Student: The target is a bacterial DUF4242 domain-containing protein: MPKFLTFHCEPEKTWEKLEEAYKQLAKETTAVWIRTYYQREKGRRICEWDAPSEESIIVIFKRMCITWEEILSVEEILPMRWR

The starting antibody Fv, with each chain numbered sequentially, is: VH: QVQLPESGPRLVKPSETLSLTCSVSGESISSNYQLWTWIRQHPGKGLEWIGNIFHSGKTYYSPSLKTRLTISIDTSKNQFYLRLNSATAADTAVYYCARDGVGSKGEGDPGFGIDVWGQGTTVTVSS VL: DIVMTQSPLSLPVTPGEPASISCRSSQSVLNANSNNNLDWYLQKPGQSPQLLIYLASKRFSGVPDRFSGSGSGTYFTLKISRVEAEDVGVYYCMQWIQPPYTFGQGTKVEIK

Modelled complex:
Amino acid sequence: MPKFLTFHCEPEKTWEKLEEAYKQLAKETTAVWIRTYYQREKGRRICEWDAPSEESIIVIFKRMCITWEEILSVEEILPMRWR
Amino acid sequence: QVQLPESGPRLVKPSETLSLTCSVSGESISSNYQLWTWIRQHPGKGLEWIGNIFHSGKTYYSPSLKTRLTISIDTSKNQFYLRLNSATAADTAVYYCARDGVGSKGEGDPGFGIDVWGQGTTVTVSS
Amino acid sequence: DIVMTQSPLSLPVTPGEPASISCRSSQSVLNANSNNNLDWYLQKPGQSPQLLIYLASKRFSGVPDRFSGSGSGTYFTLKISRVEAEDVGVYYCMQWIQPPYTFGQGTKVEIK
Repeated sequence: MPKFLTFHCEPEKTWEKLEEAYKQLAKETTAVWIRTYYQREKGRRICEWDAPSEESIIVIFKRMCITWEEILSVEEILPMRWR
Repeated sequence: QVQLPESGPRLVKPSETLSLTCSVSGESISSNYQLWTWIRQHPGKGLEWIGNIFHSGKTYYSPSLKTRLTISIDTSKNQFYLRLNSATAADTAVYYCARDGVGSKGEGDPGFGIDVWGQGTTVTVSS
Repeated sequence: DIVMTQSPLSLPVTPGEPASISCRSSQSVLNANSNNNLDWYLQKPGQSPQLLIYLASKRFSGVPDRFSGSGSGTYFTLKISRVEAEDVGVYYCMQWIQPPYTFGQGTKVEIK
């Protein structure tokens, strides 16, 4: 399944409010949220997804009013490949 | 300035296919930030969402129209289309194409809402 | 389908006076990210609808600050603090929490 990174900056949102949204994101089956890297002090997040398309992620964001700066289609390169 | 003129026949006979074109000007239809949308307004009644399409061709349809409805897109012409089969008098309406935002930045300007509407085109289904 | 019910359906107003329109949804339009997926649109006579308020309370760019939206969950209000002649037309609420997206029946605002 294709892999995507989504980039977010929401400095006005507390983690407690984001946590409720993320509990619902964890239930999505069409686009699968894998993990988020969170820079709490500036409210910046990088979210990793396995999804069939960028659009499958965008419709989830629209429904939940999650704004995003950028979505990148990526491939994963792991050092375990050379161990 | 983004504009969304609708075009197509204004009179459609019952059982025939209603076909409309939305020509998008002032921006590329190939945008990850927009859903390209059809909405209609029945005489003396309110607005009805018909469906929308991403530039990739992915569609979302109103369940009540789904069996008769095709929305399609041609990014090379910067146009998207409405096709409604087996027209009846109940399909008489003003048809609008519109731009529906899906969010863009994490700050200041979320880009939600149906912020651009075409001028509307009246389609009458009558013998 | 979520049914959107507006009240009143007809609202005669005097310029300079306040006006208030309500919108009730048959199901909550509050999403898990604490936003209400509820917009307000104005259709002036002879024109296409135009966006006024999105996410229940946020004014769209260029909309005068005499327009304000409030409410949460299933009950919403659009207020005009002082009606001007150019504010006449039909006001619609719309939910987009789930397809099919649905509009209220409209509230016709006109000068007495």

Tutor: Every structure and binding outcome here is a prediction, with no measurement behind it.

Student: The first candidate swaps heavy F to E at position 112, where the ring rests against target C65 and T67. Is binding unchanged?

Tutor: No, predicted binding falls sharply, and no reliable pose emerges. A charged group probably suits this patch poorly. The starting design remains the incumbent, our best so far.

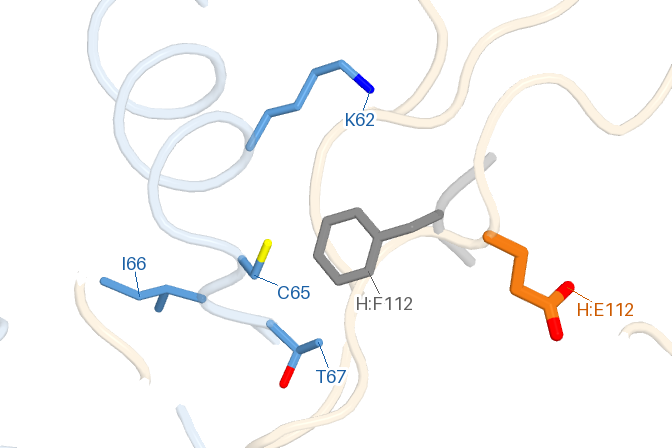
Heavy F to E at position 112, overlaid on the earlier pose near target C65 and T67, with the old side chain gray, the new orange and the target blue. In every panel, a dashed line is a polar contact in that particular model; the description keeps to bonds found in a majority of the models.

Student: Heavy D100 forms a salt bridge with target K62. How does D to R at position 100 affect the bound state?

Tutor: It is strongly destabilised in the prediction, with no dependable pose. Arginine presumably turns attraction to the lysine into repulsion.

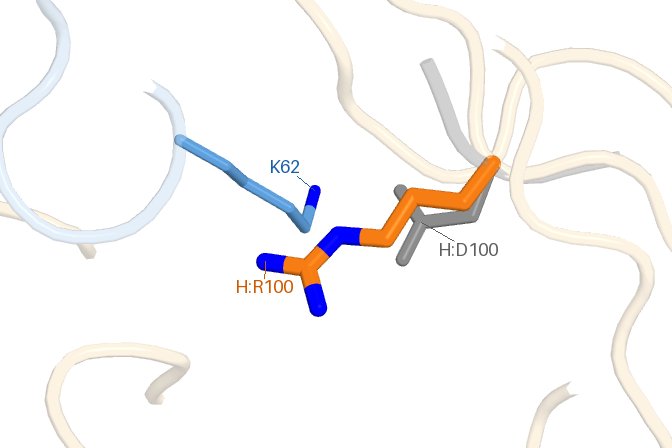
Heavy D to R at position 100, overlaid near target K62.

Student: Can I safely order heavy F to A at position 112 with light A to S at position 32? The old residues touch target C65 and T67, and Q24, respectively.

Tutor: No, binding likely drops steeply, and placement is uncertain. Losing the ring again is a plausible cause, though the serine may contribute.

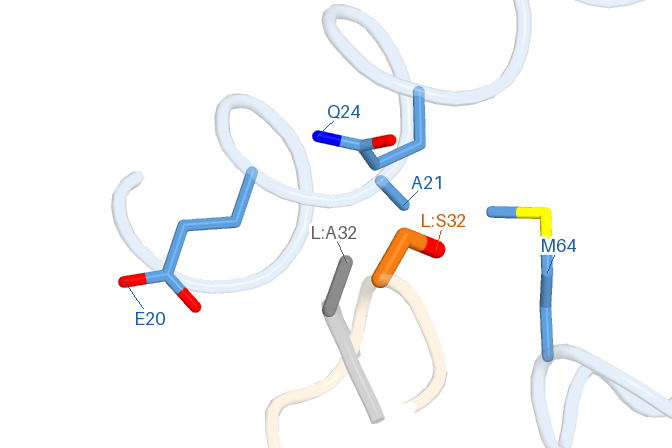
Light A to S at position 32, near target A21 and Q24.

Student: Take heavy Y to T at position 33, heavy E to Y at position 107 and light N to E at position 31. Y33 touches target W68, E107 has no steady partner, and N31 packs against target M64 and hydrogen-bonds to its backbone. Is affinity gained or lost?

Tutor: Much predicted affinity is lost, and the pose is unresolved. Glutamate cannot donate asparagine's side-chain hydrogen bond, but any of these swaps could be responsible.

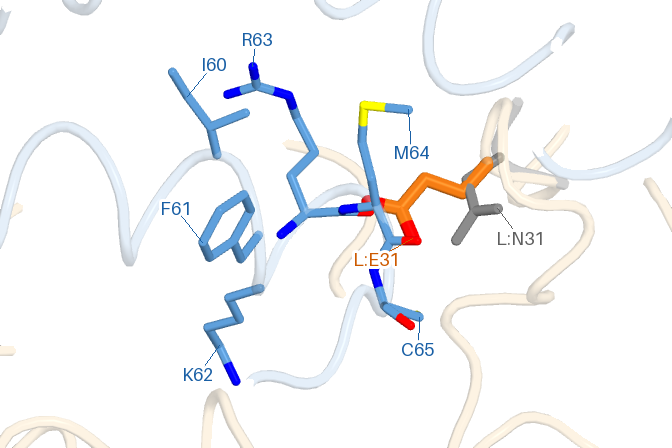
Light N to E at position 31, overlaid near target R63 and M64.

Student: Do heavy F to Y at position 54, G to W at position 103 and K to V at position 105 leave binding unchanged? F54 lies against target E55 and I58, G103 grazes target W68, and K105 pairs backbones with W68.

Tutor: No, predicted binding goes down, without a trustworthy pose. Tryptophan might crowd the loop, although its effect isn't isolated.

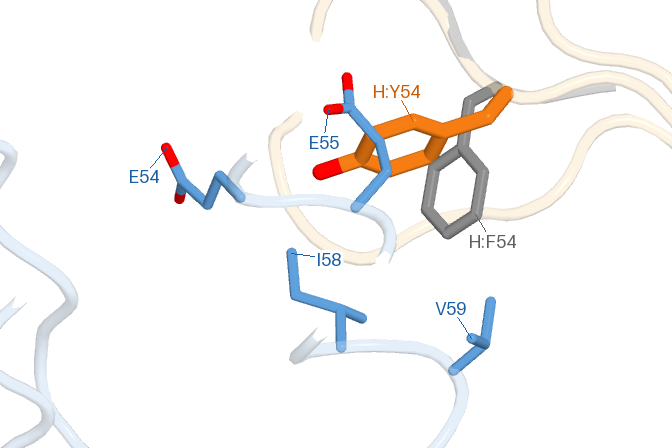
Heavy F to Y at position 54, overlaid near target E55 and I58.

Student: What happens to the bound state with heavy K to Y at position 105 and light N to D at position 31? The originals hydrogen-bond to the backbones of target W68 and M64.

Tutor: The modelled complex is greatly destabilised and has no settled arrangement. Aspartate keeps asparagine's shape but lacks its donor, which may matter alongside losing the lysine.

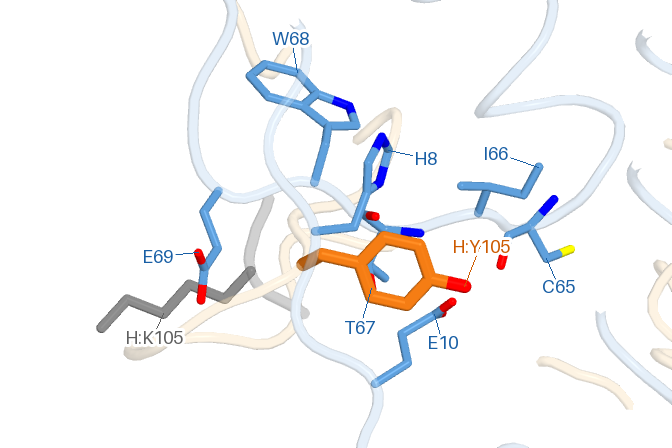
Heavy K to Y at position 105, overlaid near target W68 and E69.

Student: Could I order just heavy K to W at position 105, the backbone partner of target W68, without losing binding?

Tutor: No, binding probably drops, and the pose is uncertain. Tryptophan could make the same backbone bond, so I infer that lysine's flexibility or charge helps near target E69.

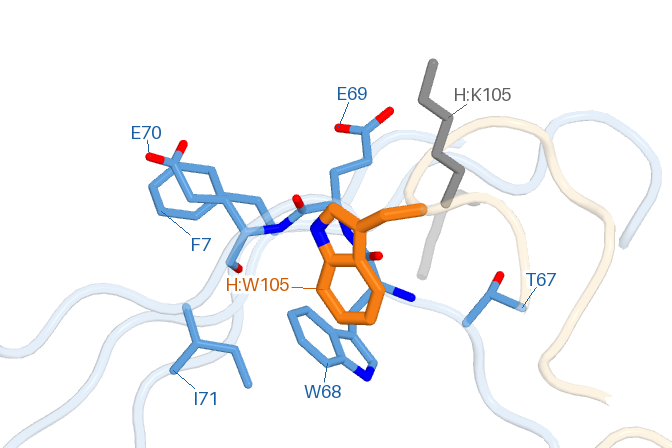
Heavy K to W at position 105, overlaid near target W68 and E69.

Student: Now heavy F to H at position 54, light N to D at position 31 and light A to H at position 32. The originals meet target E55 and I58, M64, and Q24, respectively. Does affinity rise or fall?

Tutor: Predicted affinity falls a long way, with no convincing pose. The light-chain donor disappears again and heavy 54 becomes more polar; either could hurt, as could the bulkier light 32.

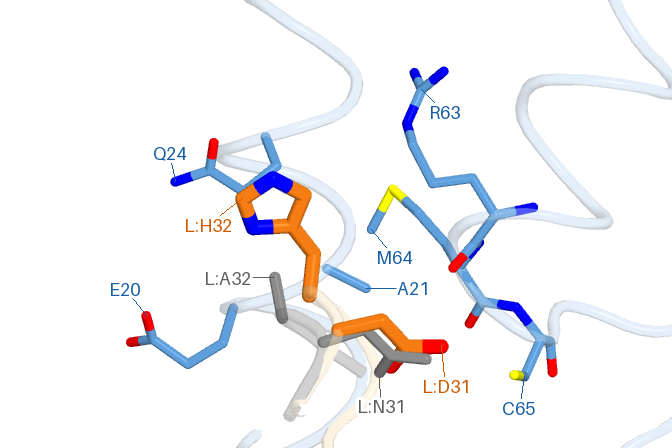
Light N to D at position 31 and A to H at position 32, overlaid near target Q24 and M64.

Student: Heavy N32 hydrogen-bonds to target E54, heavy G106 has no regular partner, and heavy F112 covers target C65 and T67. Is binding unchanged by N to F at position 32, G to K at position 106 and F to V at position 112?

Tutor: No, computed binding is far weaker and placement doubtful. Removing both a polar side chain and the ring at 112 may be too costly.

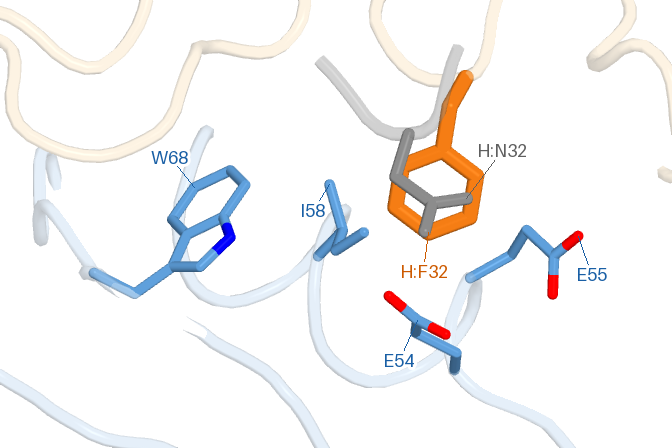
Heavy N to F at position 32, near target E54 and I58.

Student: How does the bound state respond to heavy G to S at position 101, light N to H at position 31 and light N to F at position 37? The old residues hydrogen-bond at target K62, M64 and R63, respectively.

Tutor: It is predicted to be much less stable, with no clear pose. Phenylalanine cannot replace N37's bond to the target backbone, though that is only one suspect.

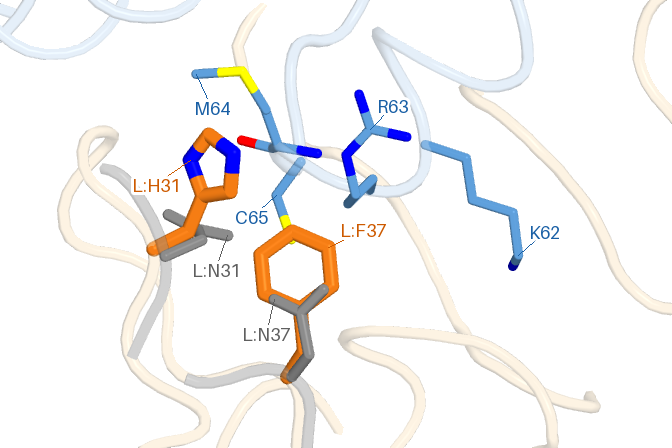
Light N to H at position 31 and N to F at position 37, overlaid near target R63 and M64.

Student: Can I order heavy F to S at position 112, light A to Q at position 32 and light L to V at position 55 without worry? F112 touches target C65 and T67, A32 target Q24, and L55 also C65.

Tutor: No, expect much weaker binding; no pose is dependable. Shrinking two side chains around C65 plausibly leaves it poorly covered.

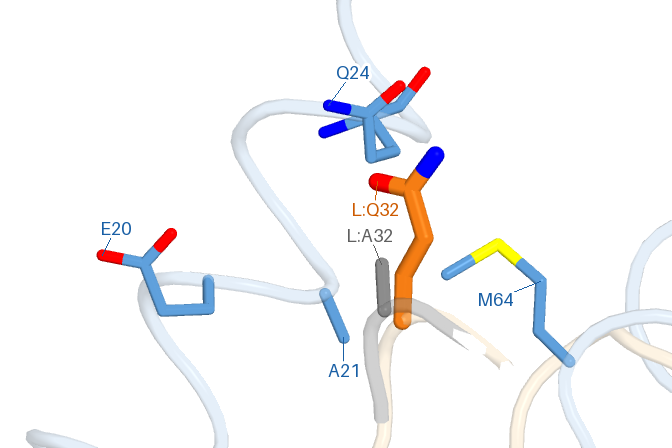
Light A to Q at position 32, overlaid near target Q24 and M64.

Student: Heavy G111 has no steady target contact. Does G to N at position 111 gain or lose affinity?

Tutor: It gains a great deal of predicted affinity and becomes the incumbent. The asparagine finds no lasting partner either, and heavy V102 stops packing against target K62, so contacts don't explain this. Replacing glycine might steady the loop.

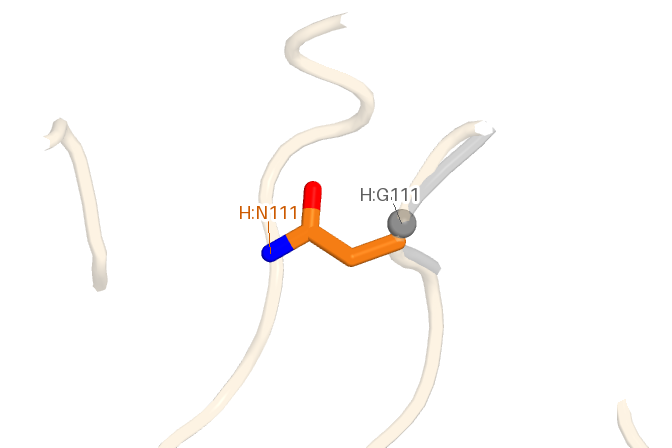
Heavy G to N at position 111, with no target residue close enough to draw.

Student: In this incumbent, heavy Y33 hydrogen-bonds to target E54 and packs against E54, I58 and W68; light W96 touches target K62 and C65. Do heavy Y to H at position 33 and light W to F at position 96 leave binding unchanged?

Tutor: No, predicted binding goes up, and both swaps carry forward. The smaller rings keep those contacts, while light N31 recovers its bond to the target M64 backbone and light Y101 reaches K62. Perhaps they let neighbours settle better, but neither earns separate credit.

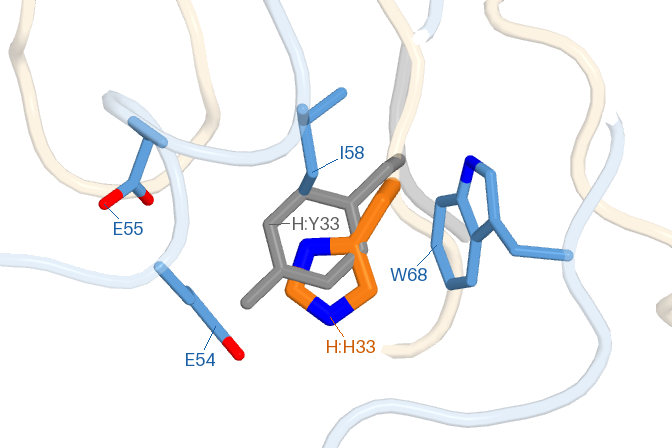
Heavy Y to H at position 33, near target E54, I58 and W68.

Student: What do heavy P to A at position 110 and light F to L at position 96 do to the bound state? P110 touches target T67, and F96 target K62 and C65.

Tutor: They destabilise the modelled complex greatly, so the incumbent stays. A110 still touches T67, but L96 has no steady contact and light Y101 loses K62. That suggests position 96 needs a ring, though proline's stiffness may matter too.

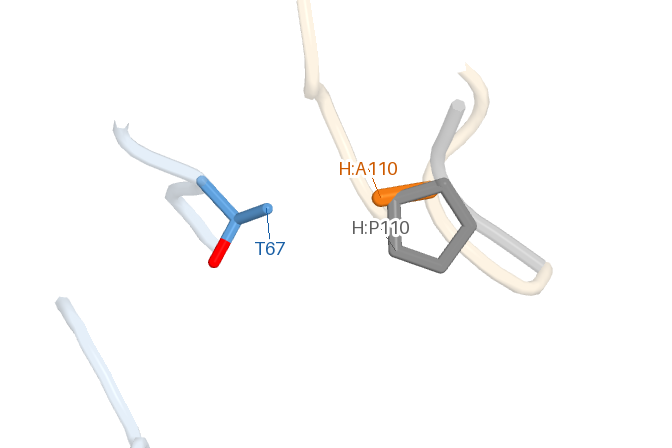
Heavy P to A at position 110, beside target T67.

Student: Is it safe to order heavy Y to N at position 60, heavy F to L at position 112 and light L to M at position 55? Y60 meets target V59, F112 target C65 and T67, and L55 also C65.

Tutor: No, binding likely drops sharply. M55 keeps C65, but N60 and L112 lose steady contact, and heavy H33 loses target W68. Even hydrophobic leucine seems a poor substitute for the ring.

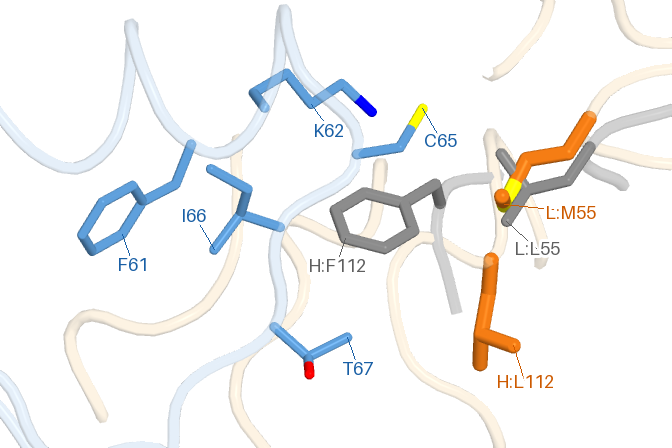
Heavy F to L at position 112 and light L to M at position 55, near target C65 and T67.

Student: Light N33 hydrogen-bonds to target K13 and the M64 backbone, and packs against A21 and M64. Does N to D at position 33 raise or lower affinity?

Tutor: It lowers predicted affinity greatly. Aspartate forms a salt bridge with K13 but gives up the other contacts; heavy V102 also loses target W68, and light N35 loses C65. An ion pair apparently cannot repay the lost donor and packing.

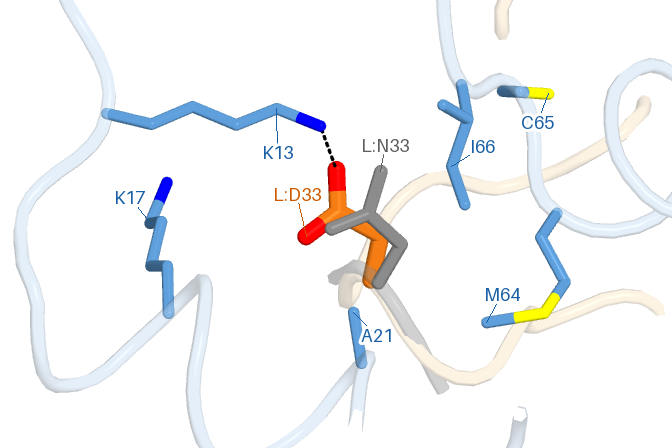
Light N to D at position 33, near target K13, A21 and M64.

Student: Is binding unchanged with heavy H to Y at position 33 and Q to Y at position 34? H33 bonds to target E54 and touches I58 and W68; Q34 has no stable partner.

Tutor: No, predicted binding declines. Y33 retains only W68, and Y34 adds no steady contact. Tyrosine at 33 has reached E54 before, so its new neighbour may share the blame.

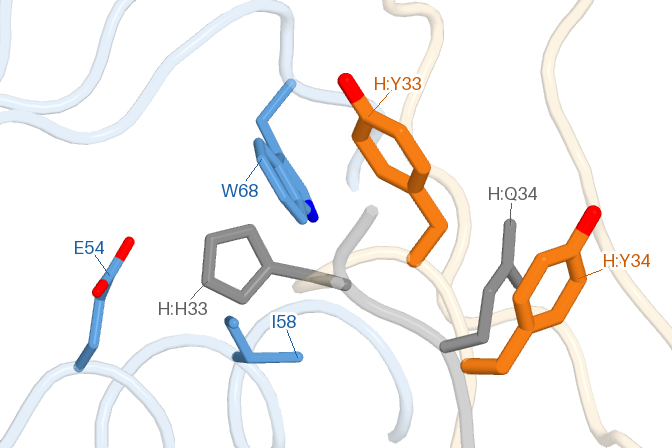
Heavy H to Y at position 33 and Q to Y at position 34, near target E54, I58 and W68.

Student: How do heavy G to A at position 106, heavy G to A at position 113 and light A to G at position 32 affect the bound state? Neither glycine holds a steady contact, while A32 touches target Q24.

Tutor: The predicted complex is stabilised, giving a new incumbent. A106 brushes target E69, A113 brushes K62, and G32 skims E20, A21, Q24 and M64. Heavy N32 gains target I58, while heavy H33 loses W68. The alanines may firm up the heavy loop, but the swaps aren't separated.

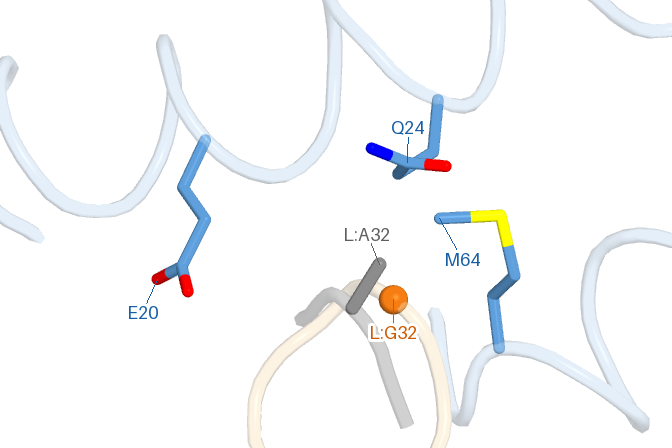
Light A to G at position 32, near target E20, Q24 and M64.

Student: Which design is best overall?

Tutor: That last one, predicted to bind far better than the start, with a confident pose: VH: QVQLPESGPRLVKPSETLSLTCSVSGESISSNHQLWTWIRQHPGKGLEWIGNIFHSGKTYYSPSLKTRLTISIDTSKNQFYLRLNSATAADTAVYYCARDGVGSKAEGDPNFAIDVWGQGTTVTVSS VL: DIVMTQSPLSLPVTPGEPASISCRSSQSVLNGNSNNNLDWYLQKPGQSPQLLIYLASKRFSGVPDRFSGSGSGTYFTLKISRVEAEDVGVYYCMQFIQPPYTFGQGTKVEIK

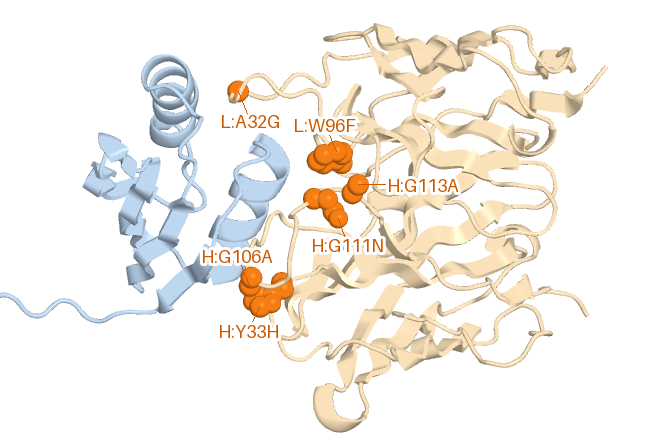
The final complex, target pale blue and binder pale orange, with side chains changed from the start as orange spheres.

Student: What does this target want from a binder?

Tutor: The predictions favor an acid at heavy 100 facing target K62, with aromatic rings at heavy 112 and light 96 covering K62 and C65. They favor asparagines at light 31, 33 and 37 for the target's R63 and M64 backbone, and lysine at heavy 105 along W68 and E69. Heavy F54 and Y60 cover target I58 and V59 between them, while heavy N32 and S56 bond to E54 and E55.

The gains come with modest swaps: asparagine at heavy 111, smaller rings at heavy 33 and light 96, and alanines at heavy 106 and 113 alongside glycine at light 32. The predictions disfavor reversing the charge at heavy 100, putting acids in place of those light-chain asparagines, adding a ring at heavy 105 or removing one at heavy 112, though several of these lessons rest on combined swaps.